# Designing a minibinder against an Enterococcus DUF960 protein

The target is a DUF960 domain-containing protein from Enterococcus, possibly just one domain of it.

Target sequence: MAKEEKEMFQNKGQRYVTKGVMDSLPVEFQALCWNLIDQNVQKQLPLDYLQIFEFSTEKGNQKLVHRQEEPEERKEYLISPKLCLKSVSQKIWVIDSGEYQTMLLPEEY

Starting binder sequence: NLTQKEKIKRLKERIKAMNEVKDEIQDLVDEYKKTGSKRVYAKIEALKAKLERMLDETIEEVKDDEELMFILRSQGGLMPKVPEPQ

Here is the predicted structure of the unmutated complex.
Amino acid sequence: MAKEEKEMFQNKGQRYVTKGVMDSLPVEFQALCWNLIDQNVQKQLPLDYLQIFEFSTEKGNQKLVHRQEEPEERKEYLISPKLCLKSVSQKIWVIDSGEYQTMLLPEEY
Amino acid sequence: NLTQKEKIKRLKERIKAMNEVKDEIQDLVDEYKKTGSKRVYAKIEALKAKLERMLDETIEEVKDDEELMFILRSQGGLMPKVPEPQ
């Protein structure tokens, strides 16, 4: 039944962040990425094992793109300048490996 | 008067309310991309203004509390990107 189609990102108790991410992404932005995944889990949306987050600057504003390949989804956000302490340009991957989930830089894969 | 636990609960309720507005904006953005409707666009702009007021009020309430500001930045700071008008 539904158990044969893997439900991604269900086990929140086993979440890890690499040193590369800790050194390059503000902790608030790390939390944003986890919260976006968790919102999609709450909405029961089909999630790819790989979640992609692209932080960039657009016209002086902090932009975030959250996307996945299967099923293909893409959402674009601006972060309110009133809440953005530091601008970053960084790609972040979050991978569900079954028993644990890891936030990492693509080059660390 | 309010404990820190009660302040956190109140902030999360405000964030939930803002997230509901963000979800409505996102649905309307998807509709606007399909239809080009000027009426849909006007509703997007009205909800965007409402969301900005809600955020301003929330910031004013919590701006002096570092823990509450961290929660707000971590959960409440994303604004749906609205397309340029046609």

All structures and binding effects described here are computed predictions rather than laboratory measurements.

## The binder's helices and the target's Leu83

The first candidate changes the binder's leucine 72 to tryptophan, in the third helix, where the leucine rests against the target's Leu83. This edit is predicted to worsen binding, so the starting design remains the parent sequence, on which the next edit is made. Tryptophan still reaches Leu83, and the binder's Arg73 gains a hydrogen bond to that residue's backbone. However, the binder's Leu55 loses Leu83, while its Asp56 and Ile59 lose the target's Lys82. The bulky ring probably pushes the second helix away.

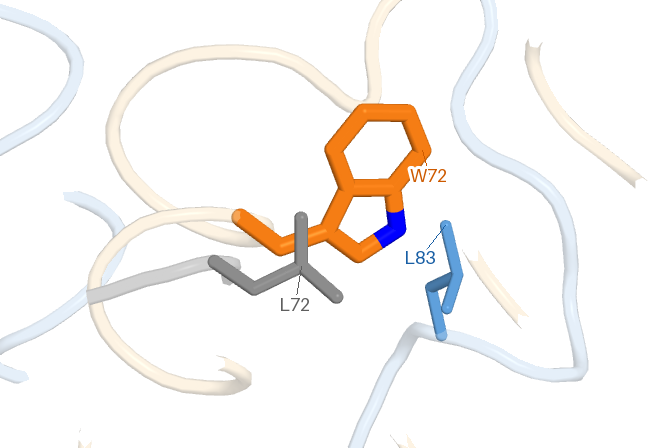
Leucine 72 to tryptophan beside Leu83, with the old side chain gray, the new one orange and target residues blue. Throughout, dashed lines are the polar contacts of just the one model drawn; only those that persist from model to model count as bonds in the text.

Next comes valine 29 to isoleucine, at a first-helix position with no stable target contact. Were the binder to take on this edit, the predicted result would be better binding, and it becomes the parent sequence. Isoleucine makes no stable contact either, but the binder's Leu78 now meets the target's Leu64. The extra carbon may adjust the binder's internal packing, though the contacts offer no direct explanation.

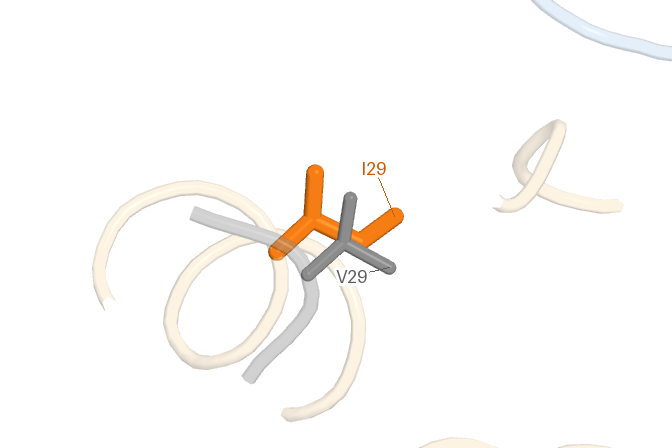
Valine 29 to isoleucine, with no target residue close enough to draw.

Leucine 55 to alanine trims a second-helix side chain that leans on the target's Leu83. With alanine in place, the binder roughly matches the parent sequence in predicted binding, and the edit is not kept. Alanine loses the contact, which seems dispensable, perhaps because other binder residues also surround Leu83.

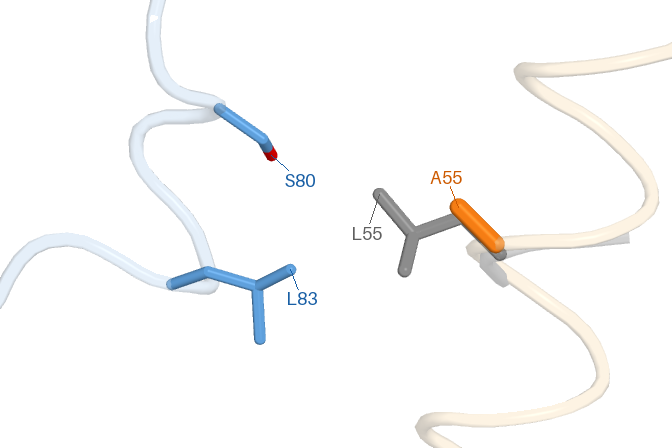
Leucine 55 to alanine, near the target's Ser80 and Leu83.

## The binder's loop and the neighboring helices

The next candidate changes lysine 81 to glycine in the binder's terminal loop. The lysine forms salt bridges with the target's Glu58 and Glu76, lies against its Lys63, Tyr77 and Leu78, and pairs with Glu76 backbone to backbone. The takeaway is that predicted binding deteriorates, so lysine stays. Only the backbone hydrogen bond survives. Losing charge pairing and packing, along with glycine's added flexibility, likely outweighs any relief from the like charge of Lys63.

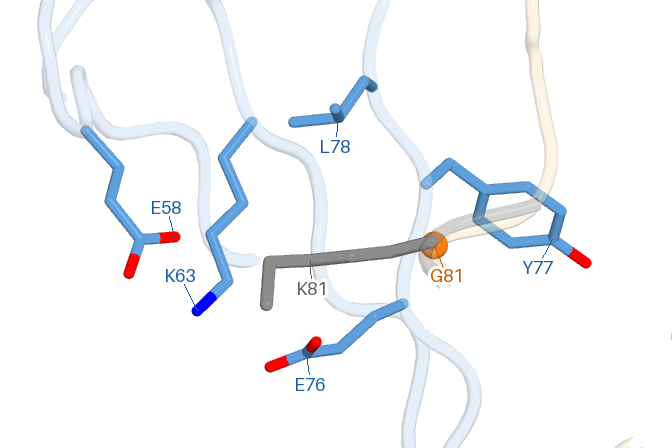
Lysine 81 to glycine, with the target's Glu58, Lys63, Glu76, Tyr77 and Leu78.

Glutamine 75 to valine replaces a third-helix residue that only grazes the target's Leu32 and Asn35. This is an edit under which predicted binding holds, and the parent sequence is unchanged. Valine settles against Asn35 and the binder's Ser74 gains a backbone hydrogen bond to Leu32, but the contact with the target's Leu64 disappears. These shifts may offset one another.

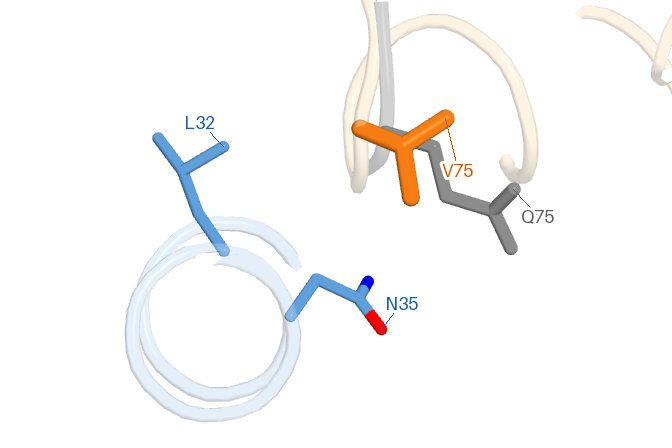
Glutamine 75 to valine, beside the target's Leu32 and Asn35.

Aspartate 56 to asparagine removes the charge from a second-helix residue that forms a salt bridge with the target's Lys82. Were the binder to adopt it, little change in binding would be expected, so aspartate stays. Asparagine hydrogen-bonds to the same lysine, suggesting that a neutral polar partner is enough.

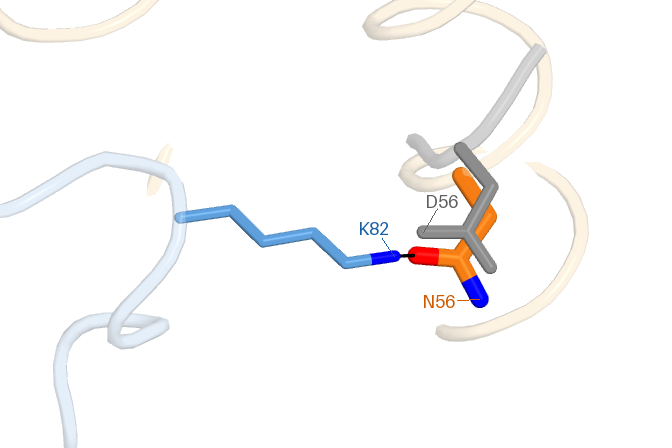
Aspartate 56 to asparagine, next to the target's Lys82.

Glycine 77 to tyrosine adds a ring where the binder's loop makes a backbone hydrogen bond with the target's Ser80. With tyrosine in place, the binder is predicted to underperform the parent sequence, and the edit is dropped. The ring contacts the target's Ser80 and Leu83, but the backbone bond goes, as do loop contacts from the binder's Leu78 to Leu64 and from its Lys81 to the target's Tyr77. Glycine can adopt backbone angles that other residues resist, and the loop may rely on that freedom.

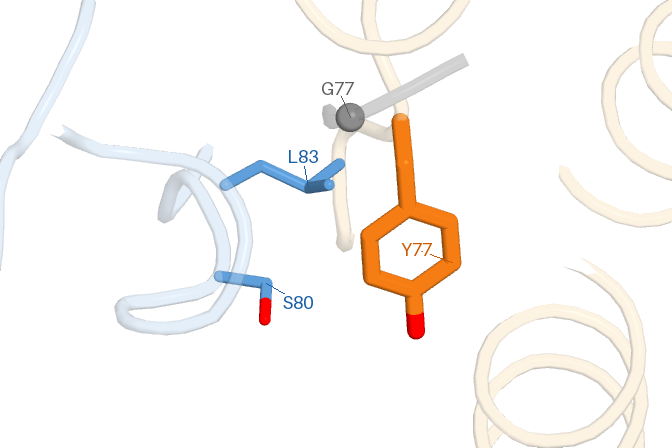
Glycine 77 to tyrosine, with the target's Ser80 and Leu83.

## Around the target's Tyr77

Glutamine 26 to asparagine shortens a first-helix side chain that lies against the target's Lys75. Here the prediction is that binding improves, and this candidate, which also carries Ile29, becomes the parent sequence. Asparagine keeps the Lys75 contact and hydrogen-bonds to the target's Tyr77. The binder's Lys22 also reaches that tyrosine and hydrogen-bonds to the target's Gln39, despite nearing the like-charged Lys43. The first helix seems to seat better, enough to outweigh lost loop contacts, including those with the target's Ser80 and Leu64.

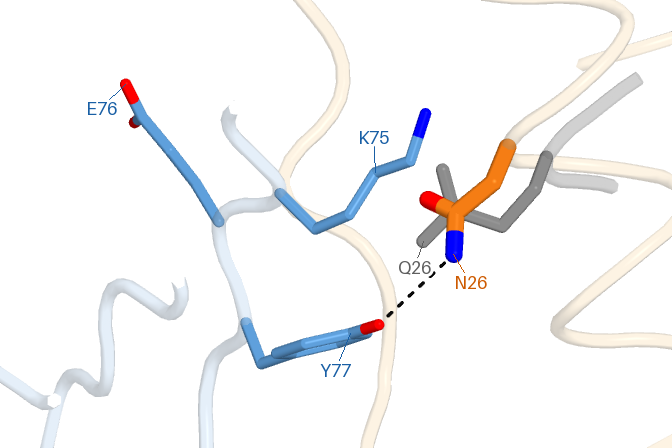
Glutamine 26 to asparagine, with the target's Lys75, Glu76 and Tyr77.

Proline 80 to arginine alters a loop residue that now rests on the target's Tyr77. It is an edit predicted to worsen binding sharply, so proline stays. Arginine still touches the tyrosine, and the loop regains a backbone bond to the target's Ser80 and a salt bridge to its Glu76, but the binder's Lys22 loses its contacts. Proline's rigid ring may hold an arrangement that lets loop and first helix engage Tyr77 together.

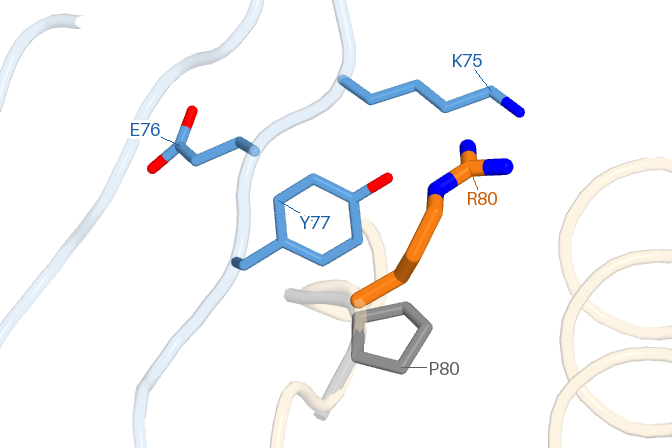
Proline 80 to arginine, with the target's Lys75, Glu76 and Tyr77.

## The binder's second and third helices

Arginine 73 to lysine changes a third-helix residue that lies across the target's Glu28, Leu83 and Leu85 and forms a salt bridge with Glu28. Were the binder to take on lysine, predicted binding would be about the same, and arginine is retained. Lysine still contacts Glu28 and Leu83 but loses Leu85 and the salt bridge. A long, flexible, positive side chain appears sufficient even without that close pairing.

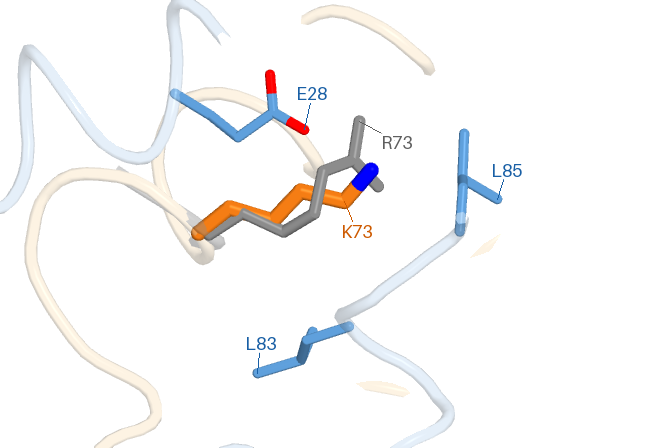
Arginine 73 to lysine, with the target's Glu28, Leu83 and Leu85.

Glutamine 75 to threonine revisits a binder residue that now brushes the target's Leu32, Asn35 and Gln39. With threonine in place, the binder is expected to roughly match the parent sequence, which stands. Threonine sits against Asn35, as valine does, so polarity seems to matter little here.

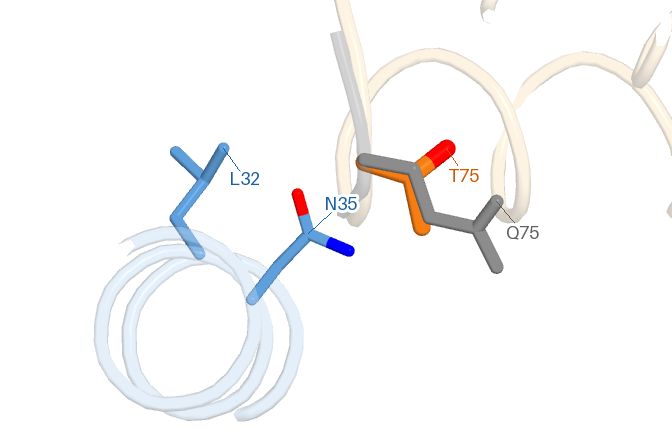
Glutamine 75 to threonine, beside the target's Leu32 and Asn35.

Isoleucine 59 to alanine shrinks a second-helix side chain touching the target's Lys82 and Leu83. The takeaway is that computed binding holds steady, and the edit is set aside. Alanine only skims Leu83. As at the binder's position 55, this single hydrophobic contact appears expendable, although the two alanines are never tested together.

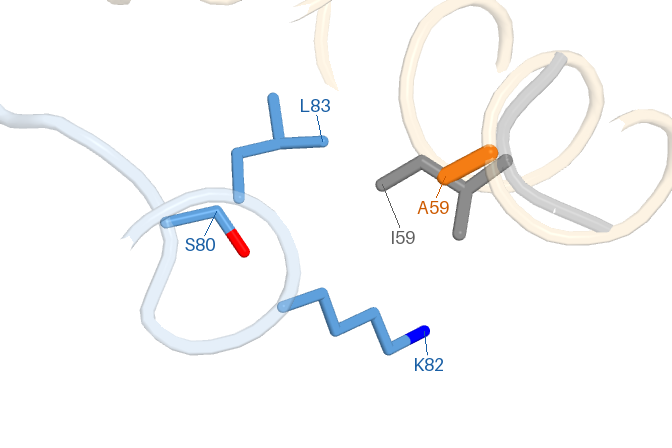
Isoleucine 59 to alanine, with the target's Ser80, Lys82 and Leu83.

Phenylalanine 70 to tryptophan enlarges a third-helix ring that covers the target's Val27 and Glu28. This too is an edit under which predicted binding holds, so phenylalanine remains. Tryptophan makes only glancing contact with both, hinting that close packing here contributes little.

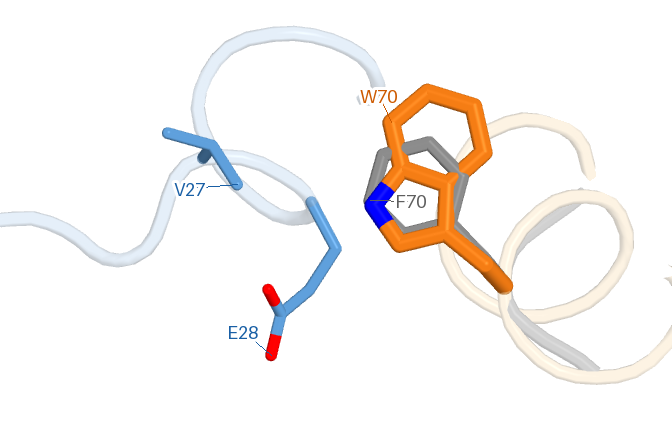
Phenylalanine 70 to tryptophan, beside the target's Val27 and Glu28.

## The target's strands and flanking helices

Asparagine 26 to glutamate puts a negative charge on the binder residue that touches the target's Lys75 and hydrogen-bonds to its Tyr77. Were the binder to adopt it, no real change in binding would be predicted, and asparagine stays. Glutamate keeps the hydrogen bond and lies against the tyrosine, though the Lys75 contact and the bond from the binder's Lys22 to Gln39 go. Since glutamate is as long as the original glutamine, bonding to Tyr77 probably matters more than shortness.

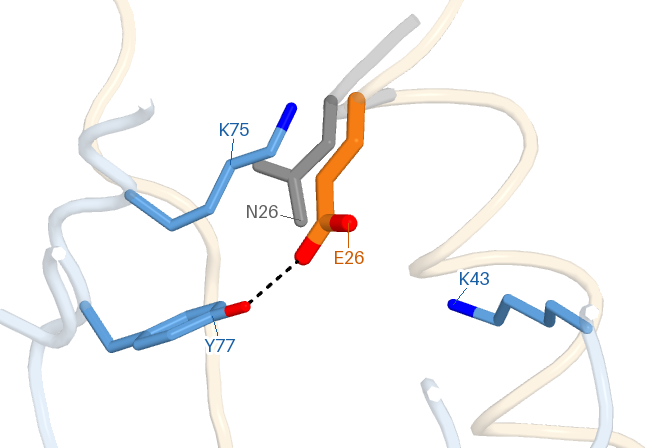
Asparagine 26 to glutamate, with the target's Lys43, Lys75 and Tyr77.

Proline 80 to asparagine puts a small polar residue where the binder's loop meets the target's Tyr77. With it in place, the binder is predicted to fall far behind the parent sequence, and the edit is discarded. Asparagine has no lasting target contact, and the binder's Lys22 again disengages, despite gains elsewhere in the loop. Because arginine keeps the tyrosine contact and also fares badly, proline's shape and backbone constraint are the likelier requirement.

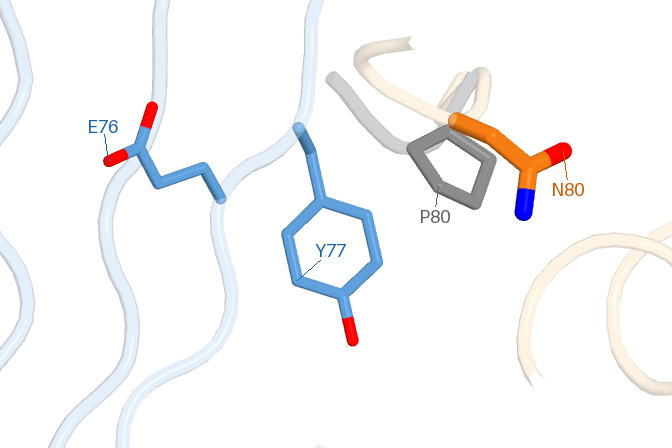
Proline 80 to asparagine, with the target's Glu76 and Tyr77.

Phenylalanine 70 to histidine makes the binder's ring over the target's Val27 and Glu28 smaller and polar. Here the takeaway is that predicted binding holds steady, leaving the parent sequence as it is. Histidine gives up Val27 but touches and hydrogen-bonds to Glu28, apparently an even trade.

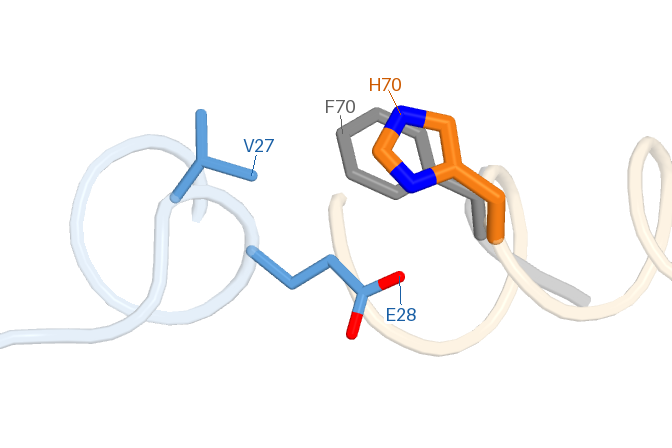
Phenylalanine 70 to histidine, beside the target's Val27 and Glu28.

Aspartate 23 to glutamate lengthens a first-helix residue that nestles against the target's Lys43 in a salt bridge. It is an edit predicted to weaken binding greatly, so aspartate is kept. The salt bridge survives, but the close packing does not, and the binder's Lys22 loses the target's Gln39 and Tyr77. One extra methylene may hold the helix out of position even though the charge is unchanged.

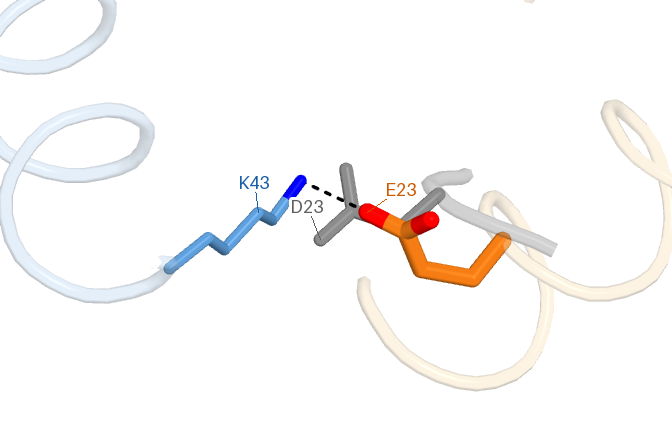
Aspartate 23 to glutamate, next to the target's Lys43.

Phenylalanine 70 to valine removes the binder's ring from the target's Val27 and Glu28 altogether. Were the binder to take on valine, predicted binding would be essentially unchanged, and the edit is not carried forward. Valine touches only Glu28. Together with tryptophan and histidine, it suggests a position indifferent to size and aromaticity.

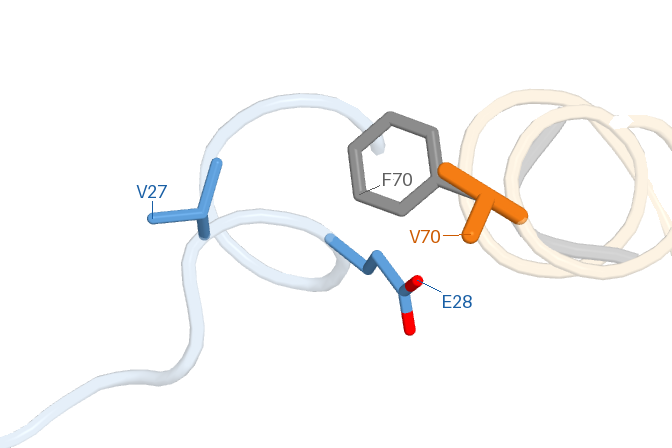
Phenylalanine 70 to valine, beside the target's Val27 and Glu28.

Arginine 73 to histidine replaces the binder side chain that spans the target's Glu28, Leu83 and Leu85 and pairs with Glu28's charge. With histidine in place, the binder is predicted to perform far worse than the parent sequence, so arginine stays. Histidine contacts the target's Glu28, Phe29 and Leu83 but loses Leu85 and the salt bridge, and the binder's Lys22 disengages. Lysine loses that bridge and Leu85 without a predicted penalty, so the likelier problem is histidine's short, rigid, mostly neutral side chain.

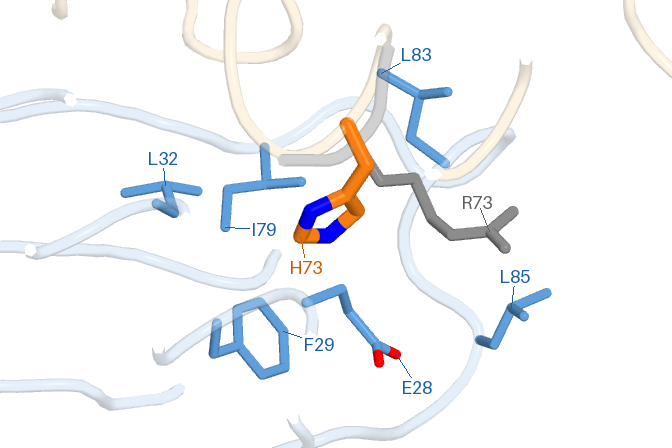
Arginine 73 to histidine, with the target's Glu28, Phe29, Leu32, Ile79, Leu83 and Leu85.

## The whole interface

The best design carries valine 29 to isoleucine and glutamine 26 to asparagine. It is predicted to bind far better than the starting design, and its interface is modelled with confidence.

Final binder sequence: NLTQKEKIKRLKERIKAMNEVKDEINDLIDEYKKTGSKRVYAKIEALKAKLERMLDETIEEVKDDEELMFILRSQGGLMPKVPEPQ

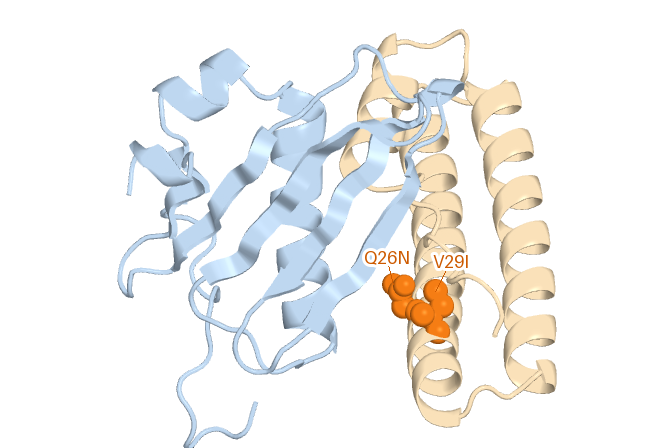
The final complex, with the target pale blue, the binder pale orange and the side chains that differ from the start as orange spheres.

The predictions favor a binder whose first helix and loop meet around the target's Tyr77. On the helix, that means a short acidic Asp23 against the target's Lys43, a hydrogen-bond partner for Tyr77 at position 26 (asparagine or glutamate), and isoleucine over valine at 29. The binder's Lys22 disengages in every large predicted loss, but it is never edited and may simply signal a well-seated helix.

In the binder's loop, the predictions favor a flexible Gly77, a rigid Pro80 and a long, positive Lys81 facing the target's Glu58. The binder's Leu78 lies among the target's Leu32, Leu36, Tyr77 and Ile79, and its Met79 pairs with the backbone of the target's Leu78, though neither is tested by an edit. On the third helix, leucine suits position 72, and arginine or lysine suits 73.

Binder positions 55, 56, 59, 70 and 75 tolerate the single edits tried. The predictions argue against large rings at 72 or 77, histidine at 73, a longer acid at 23, replacing Pro80 and stripping the side chain from Lys81.